# A nanobody against a Variovorax MJ0042 family finger-like domain-containing protein

The target is the MJ0042 family finger-like domain-containing protein from Variovorax, possibly a single domain of it.

Target sequence: MALEKMLEVLRERLDVEKARDSQKAVWQAFWNEAQKESGKPIPCPFCFVHTNQVNRIIPLPNEGKVARGRCEVCRNEYRWPDADA

Starting nanobody, numbered sequentially like the target: EVQLVESGGGLVQTGGSLRLSCTASGSISRFNVMGWYRQVPGTQYELVAGITSGGSTVYEDSVKGRFTISRDNAKNTLYLQMNSLKPEDTGMYYCAGLDVKEFKRSWGQGTQVTVSS

Folding the sequences together gives this model.
């Protein structure tokens, strides 16, 4: 499922950015609450670790079977497989 | 805009205890996740402890077993009970709240904790 792959990529980015386990847990809790909102906003892992802010990732058009999103503040781009789309 | 105000900091000897409080200008129940952070000037903020609206908690390894985070929605207050304090716990402690609807993290002004050897 594309949502599961997106979450996996974002969690891996937390590891790349050297987030501590406690930071990852708080980011995950925020993600879980965000999924209950109608817009399902996506919190940027880079901003969560490095700027002490919560900023959203905005979807971009797919490149074939690759989904994309970009943080509206830090401009980092995230990519994940969307083969089931 | 919700304002967060911390209190309860101070000077304490190694092995001592302090209880920090954080009161919100609005309802604390609006925050889906809250936490305590600490900073020594010139360093990055370190998450000390977090708590969800459902009561799940997380602690930084360095404070596990010594610190307890709790929230009391009736008193509109977030707490951090700090026991067995060590000099390395010295820093400015900040309360923070994460609001999913506003997609925002609110921060308090901080309260100083100083642990003497």
């Amino acid at each position: 499922m594309a949502l599961e792959k997106m979450l996996e990529v974002l969690r891996e980015r937390l590891d790349v950015e050297k987030a501590r386990d406690s930071q990852k847990a708080v980011w995950q809790a925020f993600w879980n609450e965000a999924q209950k909102e109608s817009g399902k906003p996506i919190p940027c892992p880079f901003c969560f670790v490095h700027t002490n802010q919560v900023n959203r990732i905005i979807p971009l058009p797919n490149e074939g079977k690759v989904a994309r999103g970009r943080c509206e503040v830090c401009r980092n781009e995230y990519r994940w497989p969307d083969a089931d789309a | 805009e919700v304002q967060l105000v911390e209190s309860g900091g101070g000077l304490v000897q190694t092995g001592g205890s302090l209880r920090l409080s954080c009161t919100a200008s609005g309802s604390i129940s609006r925050f889906n996740v809250m936490g305590w952070y600490r900073q020594v000037p010139g360093t990055q903020y370190e998450l000390v402890a977090g708590i969800t609206s459902g009561g799940s908690t997380v602690y930084e390894d360095s404070v596990k077993g010594r610190f307890t985070i709790s929230r009391d929605n009736a008193k509109n207050t977030l707490y951090l009970q700090m026991n067995s304090l060590k000099p390395e716990d010295t820093g400015m402690y900040y309360c923070a709240g994460l609001d999913v609807k506003e997609f925002k993290r609110s921060w308090g002004q901080g309260t100083q904790v100083t642990v003497s050897s």

All structures and outcomes here are computed predictions, and none is measured in an assay.

## CDR3 and the surface around target F30

The first variant is D99Y, in the binder's CDR3, where the original aspartate only grazes target F30. In simulations of the complex, it is predicted to bind less favorably than the incumbent, the best design so far, which is the starting nanobody. Tyrosine finds no steady partner, and binder N32 loses its hydrogen bond to target E33. The ring may disturb the loop while adding nothing to the interface.

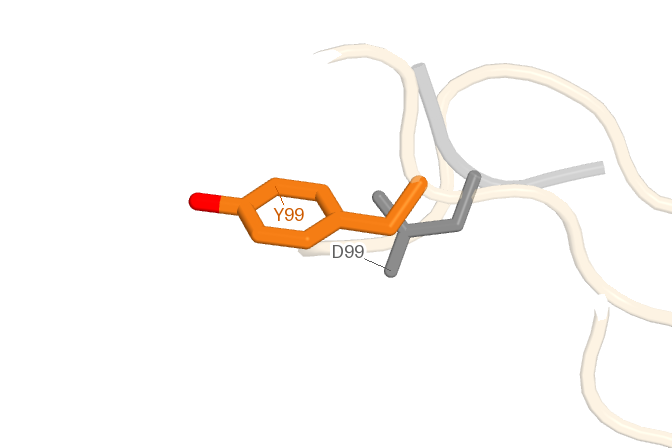
D99Y, with the old side chain gray and the new one orange; target residues, blue in these close-ups, are too distant to appear here. Only one of the repeated predictions is pictured each time, with dashes for its possible hydrogen bonds; the description keeps to bonds found in a majority of the models.

R105E reverses the charge of a CDR3 arginine that rests against target F48. The swap is expected to weaken binding greatly, and the model cannot place the variant on the target with confidence. Glutamate is shorter than arginine, and its carboxylate is plausibly a poor neighbor for an aromatic ring.

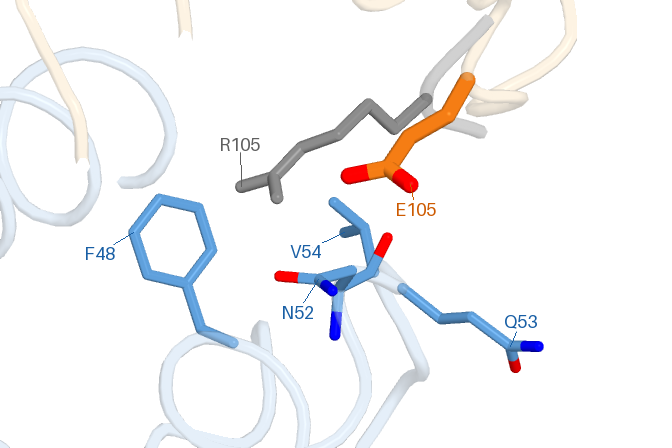
R105E laid onto the incumbent's pose, beside target F48, N52, Q53 and V54.

V100L enlarges a CDR3 valine that touches target F30, E33, A34 and E37. If it is introduced, the predicted verdict for binding is impairment. Leucine keeps only E33 and A34, and other contacts shift: binder N32 hydrogen-bonds to E37 instead of E33, and binder V33 moves from target A29 to F30. Binder T52 gains target E33, while binder L47 loses target S22. This suggests that the extra bulk nudges the nanobody out of its seat on the helix.

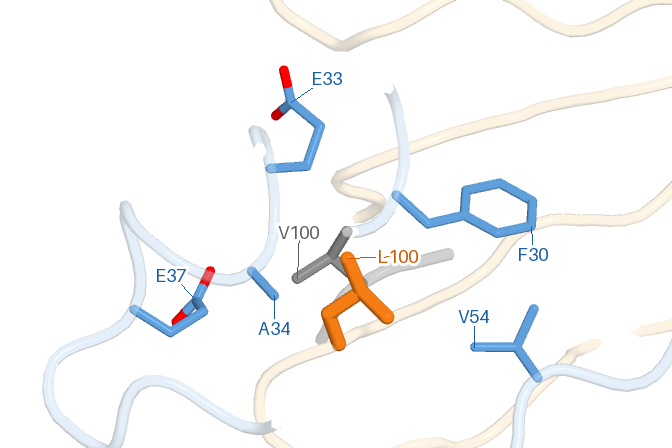
V100L with target F30, E33, A34, E37 and V54.

L98S puts a small polar residue in place of a CDR3 leucine lying against target F30. The variant's modelled binding is less favorable than the incumbent's. Serine still reaches F30, but binder N32 and V33 lose their hold on target E33 and A29. New contacts, including a hydrogen bond from binder Q44 to the backbone of target V49, do not make up the difference. The F30 ring probably needs more nonpolar cover than serine supplies.

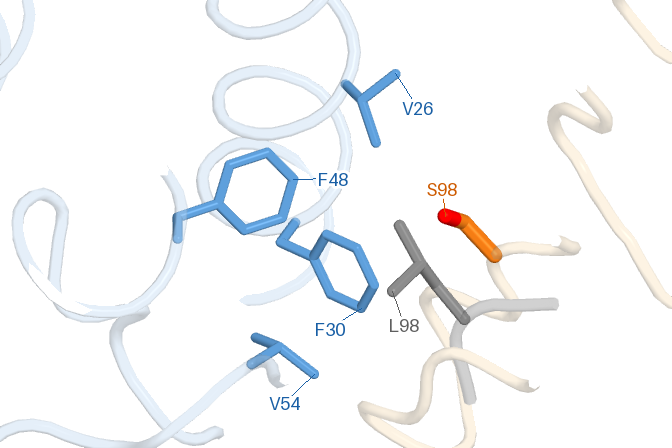
L98S with target V26, F30, F48 and V54.

F103E changes a CDR3 phenylalanine nestled among target F30 and the loop residues P41, I42, P43, V54, N55 and R56. It is expected to weaken binding sharply, and no reliable binding arrangement emerges. Although R56 could offer an opposite charge, much of this site is hydrophobic, and burying a carboxylate there is likely costly.

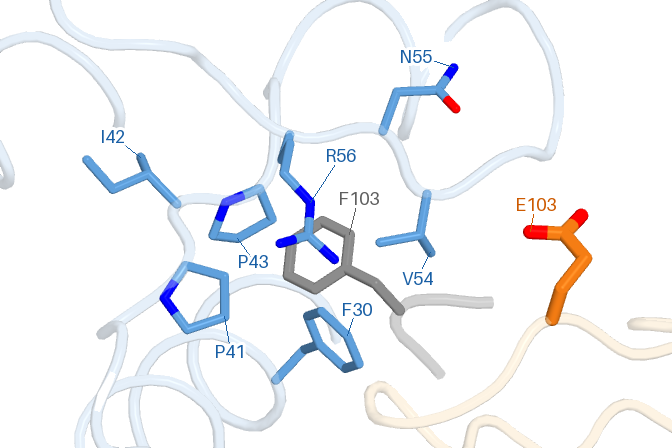
F103E laid onto the incumbent's pose, among target F30, P41, I42, P43 and V54 to R56.

F103P replaces the same well-surrounded ring with proline. The computed verdict is severe impairment, again without a dependable docked structure. Proline is uncharged, but it is probably too short to fill the site, and it also restricts the loop's backbone.

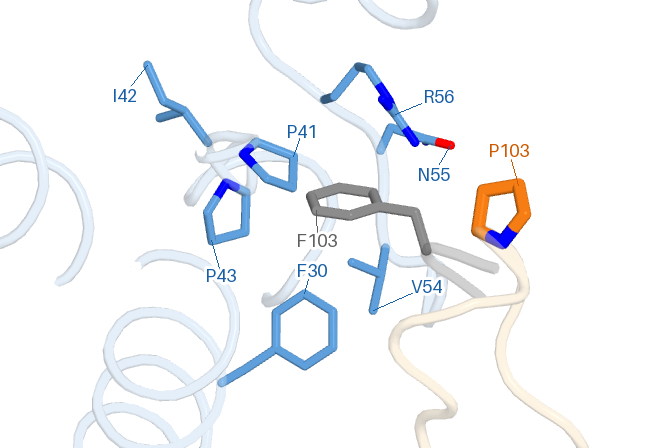
F103P laid onto the incumbent's pose, among target F30, P41, I42, P43 and V54 to R56.

## CDR3 positions 105 and 100

R105M exchanges the arginine beside target F48 for methionine. In simulations, this variant is predicted to bind more favorably, and it becomes the incumbent. Methionine settles against target Q53 instead of F48. A slender, neutral chain may suit this partly polar patch better than either charged residue. The hydrogen bond from binder N32 to target E33 disappears here too, so its loss alone does not signal a weaker prediction.

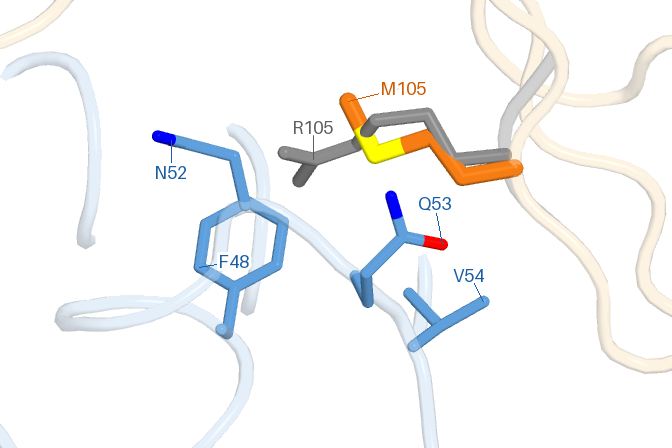
R105M with target F48, N52, Q53 and V54.

V100A trims the valine that touches target F30, E33, A34 and E37. The swap is expected to improve binding, and it joins M105 in the incumbent. Alanine contacts only E33, and the hydrogen bond between binder N32 and that residue returns. Since leucine fares worse than valine and alanine better, space against the helix appears tight. A smaller side chain may let the rest of the interface settle.

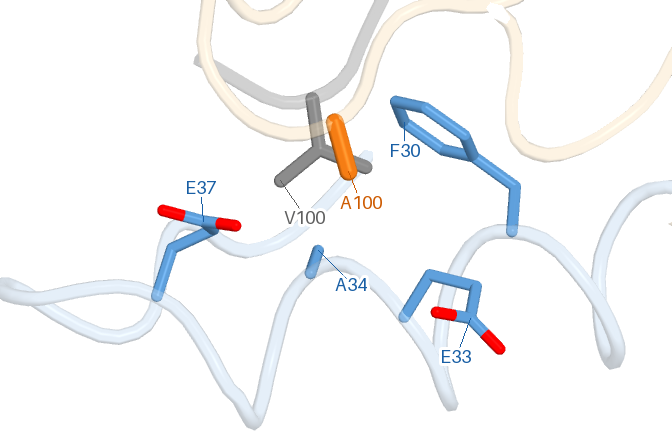
V100A with target F30, E33, A34 and E37.

M105Y introduces an aromatic ring where methionine, in the current incumbent, only brushes target N52, Q53 and V54. The predicted verdict is a large impairment. Yet tyrosine makes firmer contact with those residues and reaches F48 as well, so the contacts do not explain the loss. A rigid ring may fit less comfortably than a flexible chain; in any case, touching more of the target does not guarantee a better design.

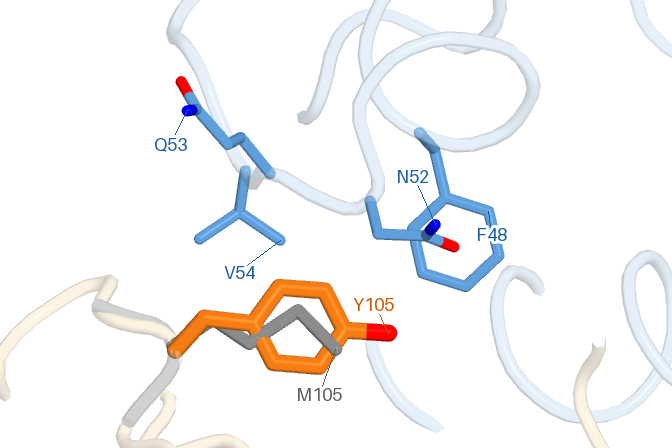
M105Y with target F48, N52, Q53 and V54.

## CDR2 and the start of CDR3

G50D adds a charged side chain at a CDR2 glycine that lies just within reach of target V26. The variant is predicted to bind far less favorably than the incumbent, and its position on the target is uncertain. Glycine probably leaves room for the helix to approach, whereas aspartate would crowd that space and set a charge beside a hydrophobic valine.

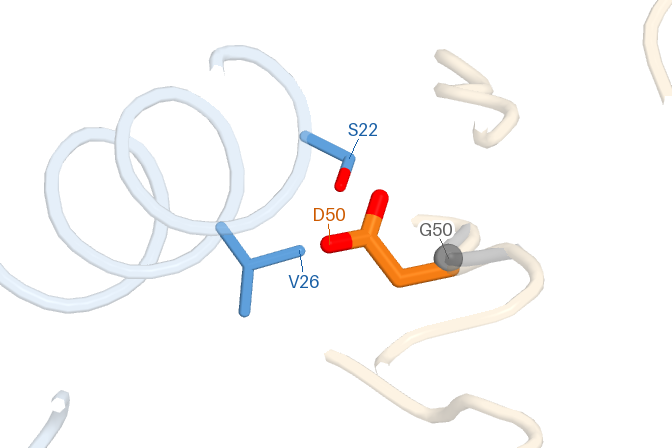
G50D laid onto the incumbent's pose, near target S22 and V26.

D99S replaces the CDR3 aspartate that grazes target F30. It is expected to improve binding, and the incumbent now carries S99, A100 and M105. Serine likewise only skims F30, and binder K101 loses a contact with target E37, so no new interaction accounts for the gain. Given the result with tyrosine, removing the charge is not enough by itself. A residue both small and neutral may suit the loop's shape, or its place near the target's acidic E33 and E37.

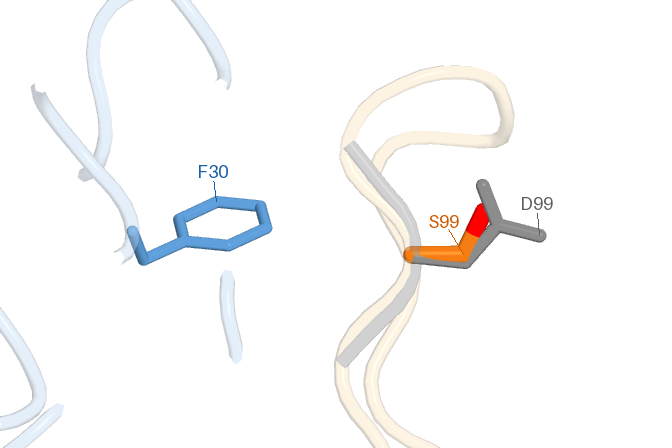
D99S with target F30.

G54S changes a CDR2 glycine that has no lasting contact with the target. If it is introduced, the predicted verdict is essentially no change, and the incumbent stays. Serine finds no partner either, and the loop apparently has room for it.

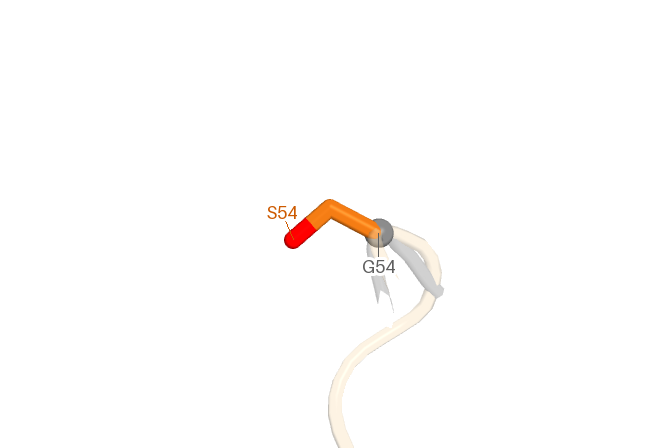
G54S, with no target residue close enough to be drawn.

L98M offers a longer, more flexible hydrophobic chain in place of the CDR3 leucine against target F30. In simulations, the variant is predicted to bind about as favorably as the incumbent, and it is not carried forward. Methionine spreads over target V26, F30, F48 and V54, while binder V33 and A100 also gain contact with F30. Taken with the serine result, this suggests that position 98 needs a sizable nonpolar residue, and that leucine already supplies enough.

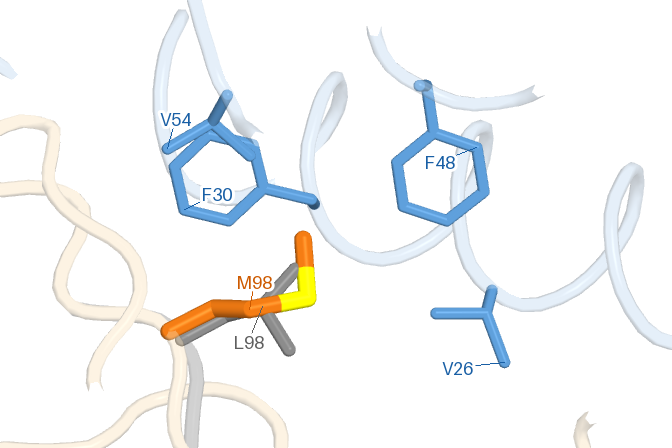
L98M with target V26, F30, F48 and V54.

S53N alters a CDR2 serine with no steady partner on the target. It is expected to leave binding about as it is, so the incumbent keeps serine. Asparagine also stays clear of the target, as would be natural for a polar residue left in solvent.

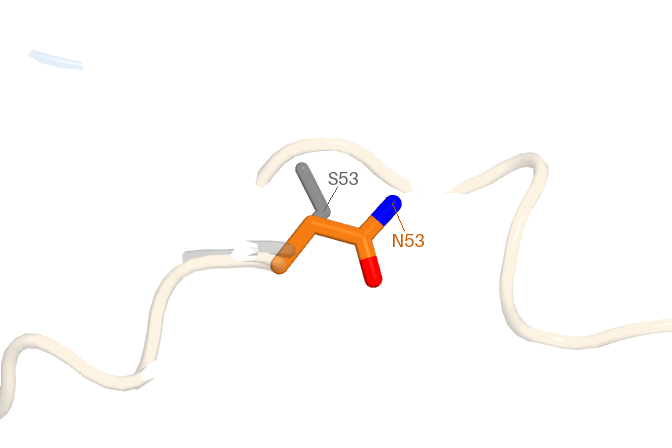
S53N, with no target residue close enough to be drawn.

T52S removes a methyl group from a CDR2 threonine that lightly touches target A29. The computed verdict is no appreciable change, and threonine is retained. Serine gives up the faint contact, which presumably contributes little.

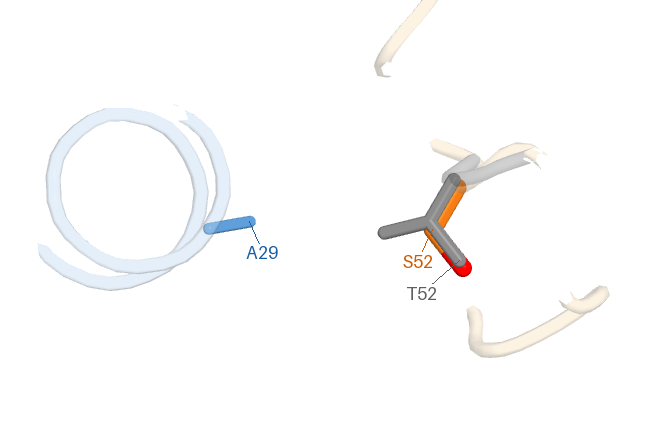
T52S with target A29.

## The pocket between target F30 and the loops

F103R puts arginine in place of the CDR3 phenylalanine held by target F30, P41 to P43 and V54 to R56. The variant's modelled binding is far less favorable than the incumbent's, with no convincing placement on the target. Arginine has the length to reach in, but it would bring a positive charge into largely nonpolar surroundings and close to R56. Neither sign of charge appears to suit the pocket.

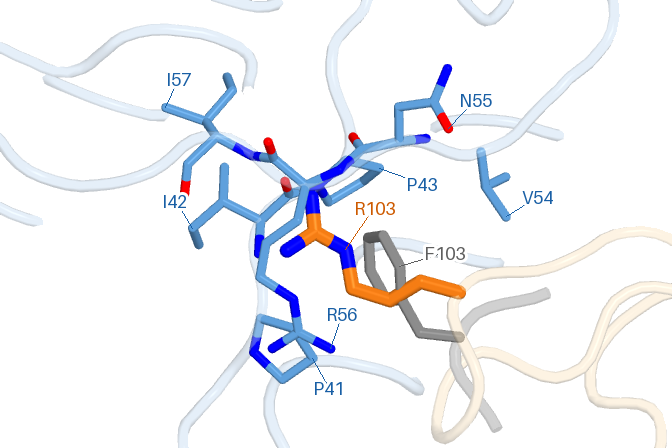
F103R laid onto the incumbent's pose, near target P41, I42, P43 and V54 to I57.

F103L keeps the residue in this pocket hydrophobic but removes its aromatic ring. The swap is expected to weaken binding greatly. Leucine holds on to target F30, P41, N55 and R56 but misses I42, P43 and V54. Binder V33 and A100 gain contacts on the helix, while binder N32 loses its hydrogen bond to target E33 and binder L47 loses target Q23. Hydrophobicity alone seems insufficient: the pocket probably needs the size and flat shape of phenylalanine.

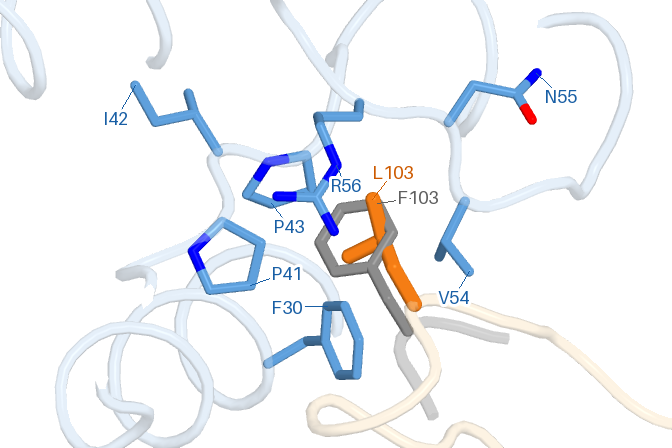
F103L with target F30, P41, I42, P43 and V54 to R56.

## The whole interface

The best design carries R105M, V100A and D99S, all in CDR3. It is predicted to bind far more favorably than the starting nanobody, and its interface is modelled with confidence.

Final sequence: EVQLVESGGGLVQTGGSLRLSCTASGSISRFNVMGWYRQVPGTQYELVAGITSGGSTVYEDSVKGRFTISRDNAKNTLYLQMNSLKPEDTGMYYCAGLSAKEFKMSWGQGTQVTVSS

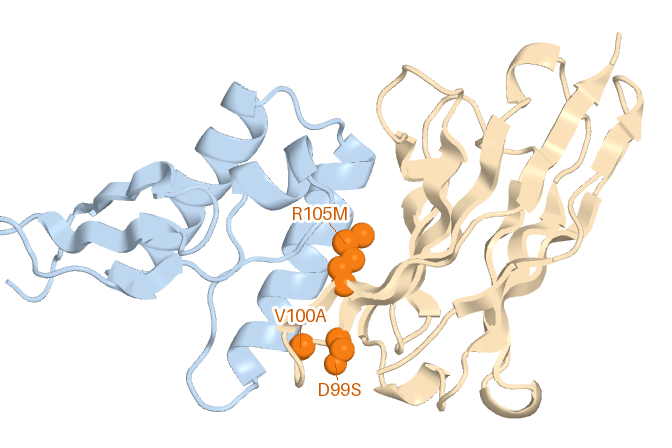
The final complex, with the target pale blue, the binder pale orange and the side chains that differ from the start shown as orange spheres.

The predictions favor a binder built around phenylalanine at position 103, filling the pocket beside target F30, with a nonpolar leucine or methionine at 98 covering F30 itself. Nearby they favor restraint: small, neutral serine at 99, alanine at 100 against target E33, and flexible, uncharged methionine at 105 beside target Q53. Glycine at 50 is preferred to aspartate, while binder positions 52 to 54 tolerate the modest swaps tried without gaining from them.

Other binder residues complete the modelled interface, although no swap tests them. N32 hydrogen-bonds to target E33, and V33 meets target A29. L47 and V58 cover the helix around target S22, E60 forms a salt bridge with target R20, and W107 lies against target N52 and hydrogen-bonds to its backbone.

The predictions argue against charge, proline or leucine at binder position 103, serine at 98, added bulk at 99 or 100, and glutamate or tyrosine at 105. On this target, they favor a well-filled aromatic pocket and uncrowded surroundings over simply adding contacts.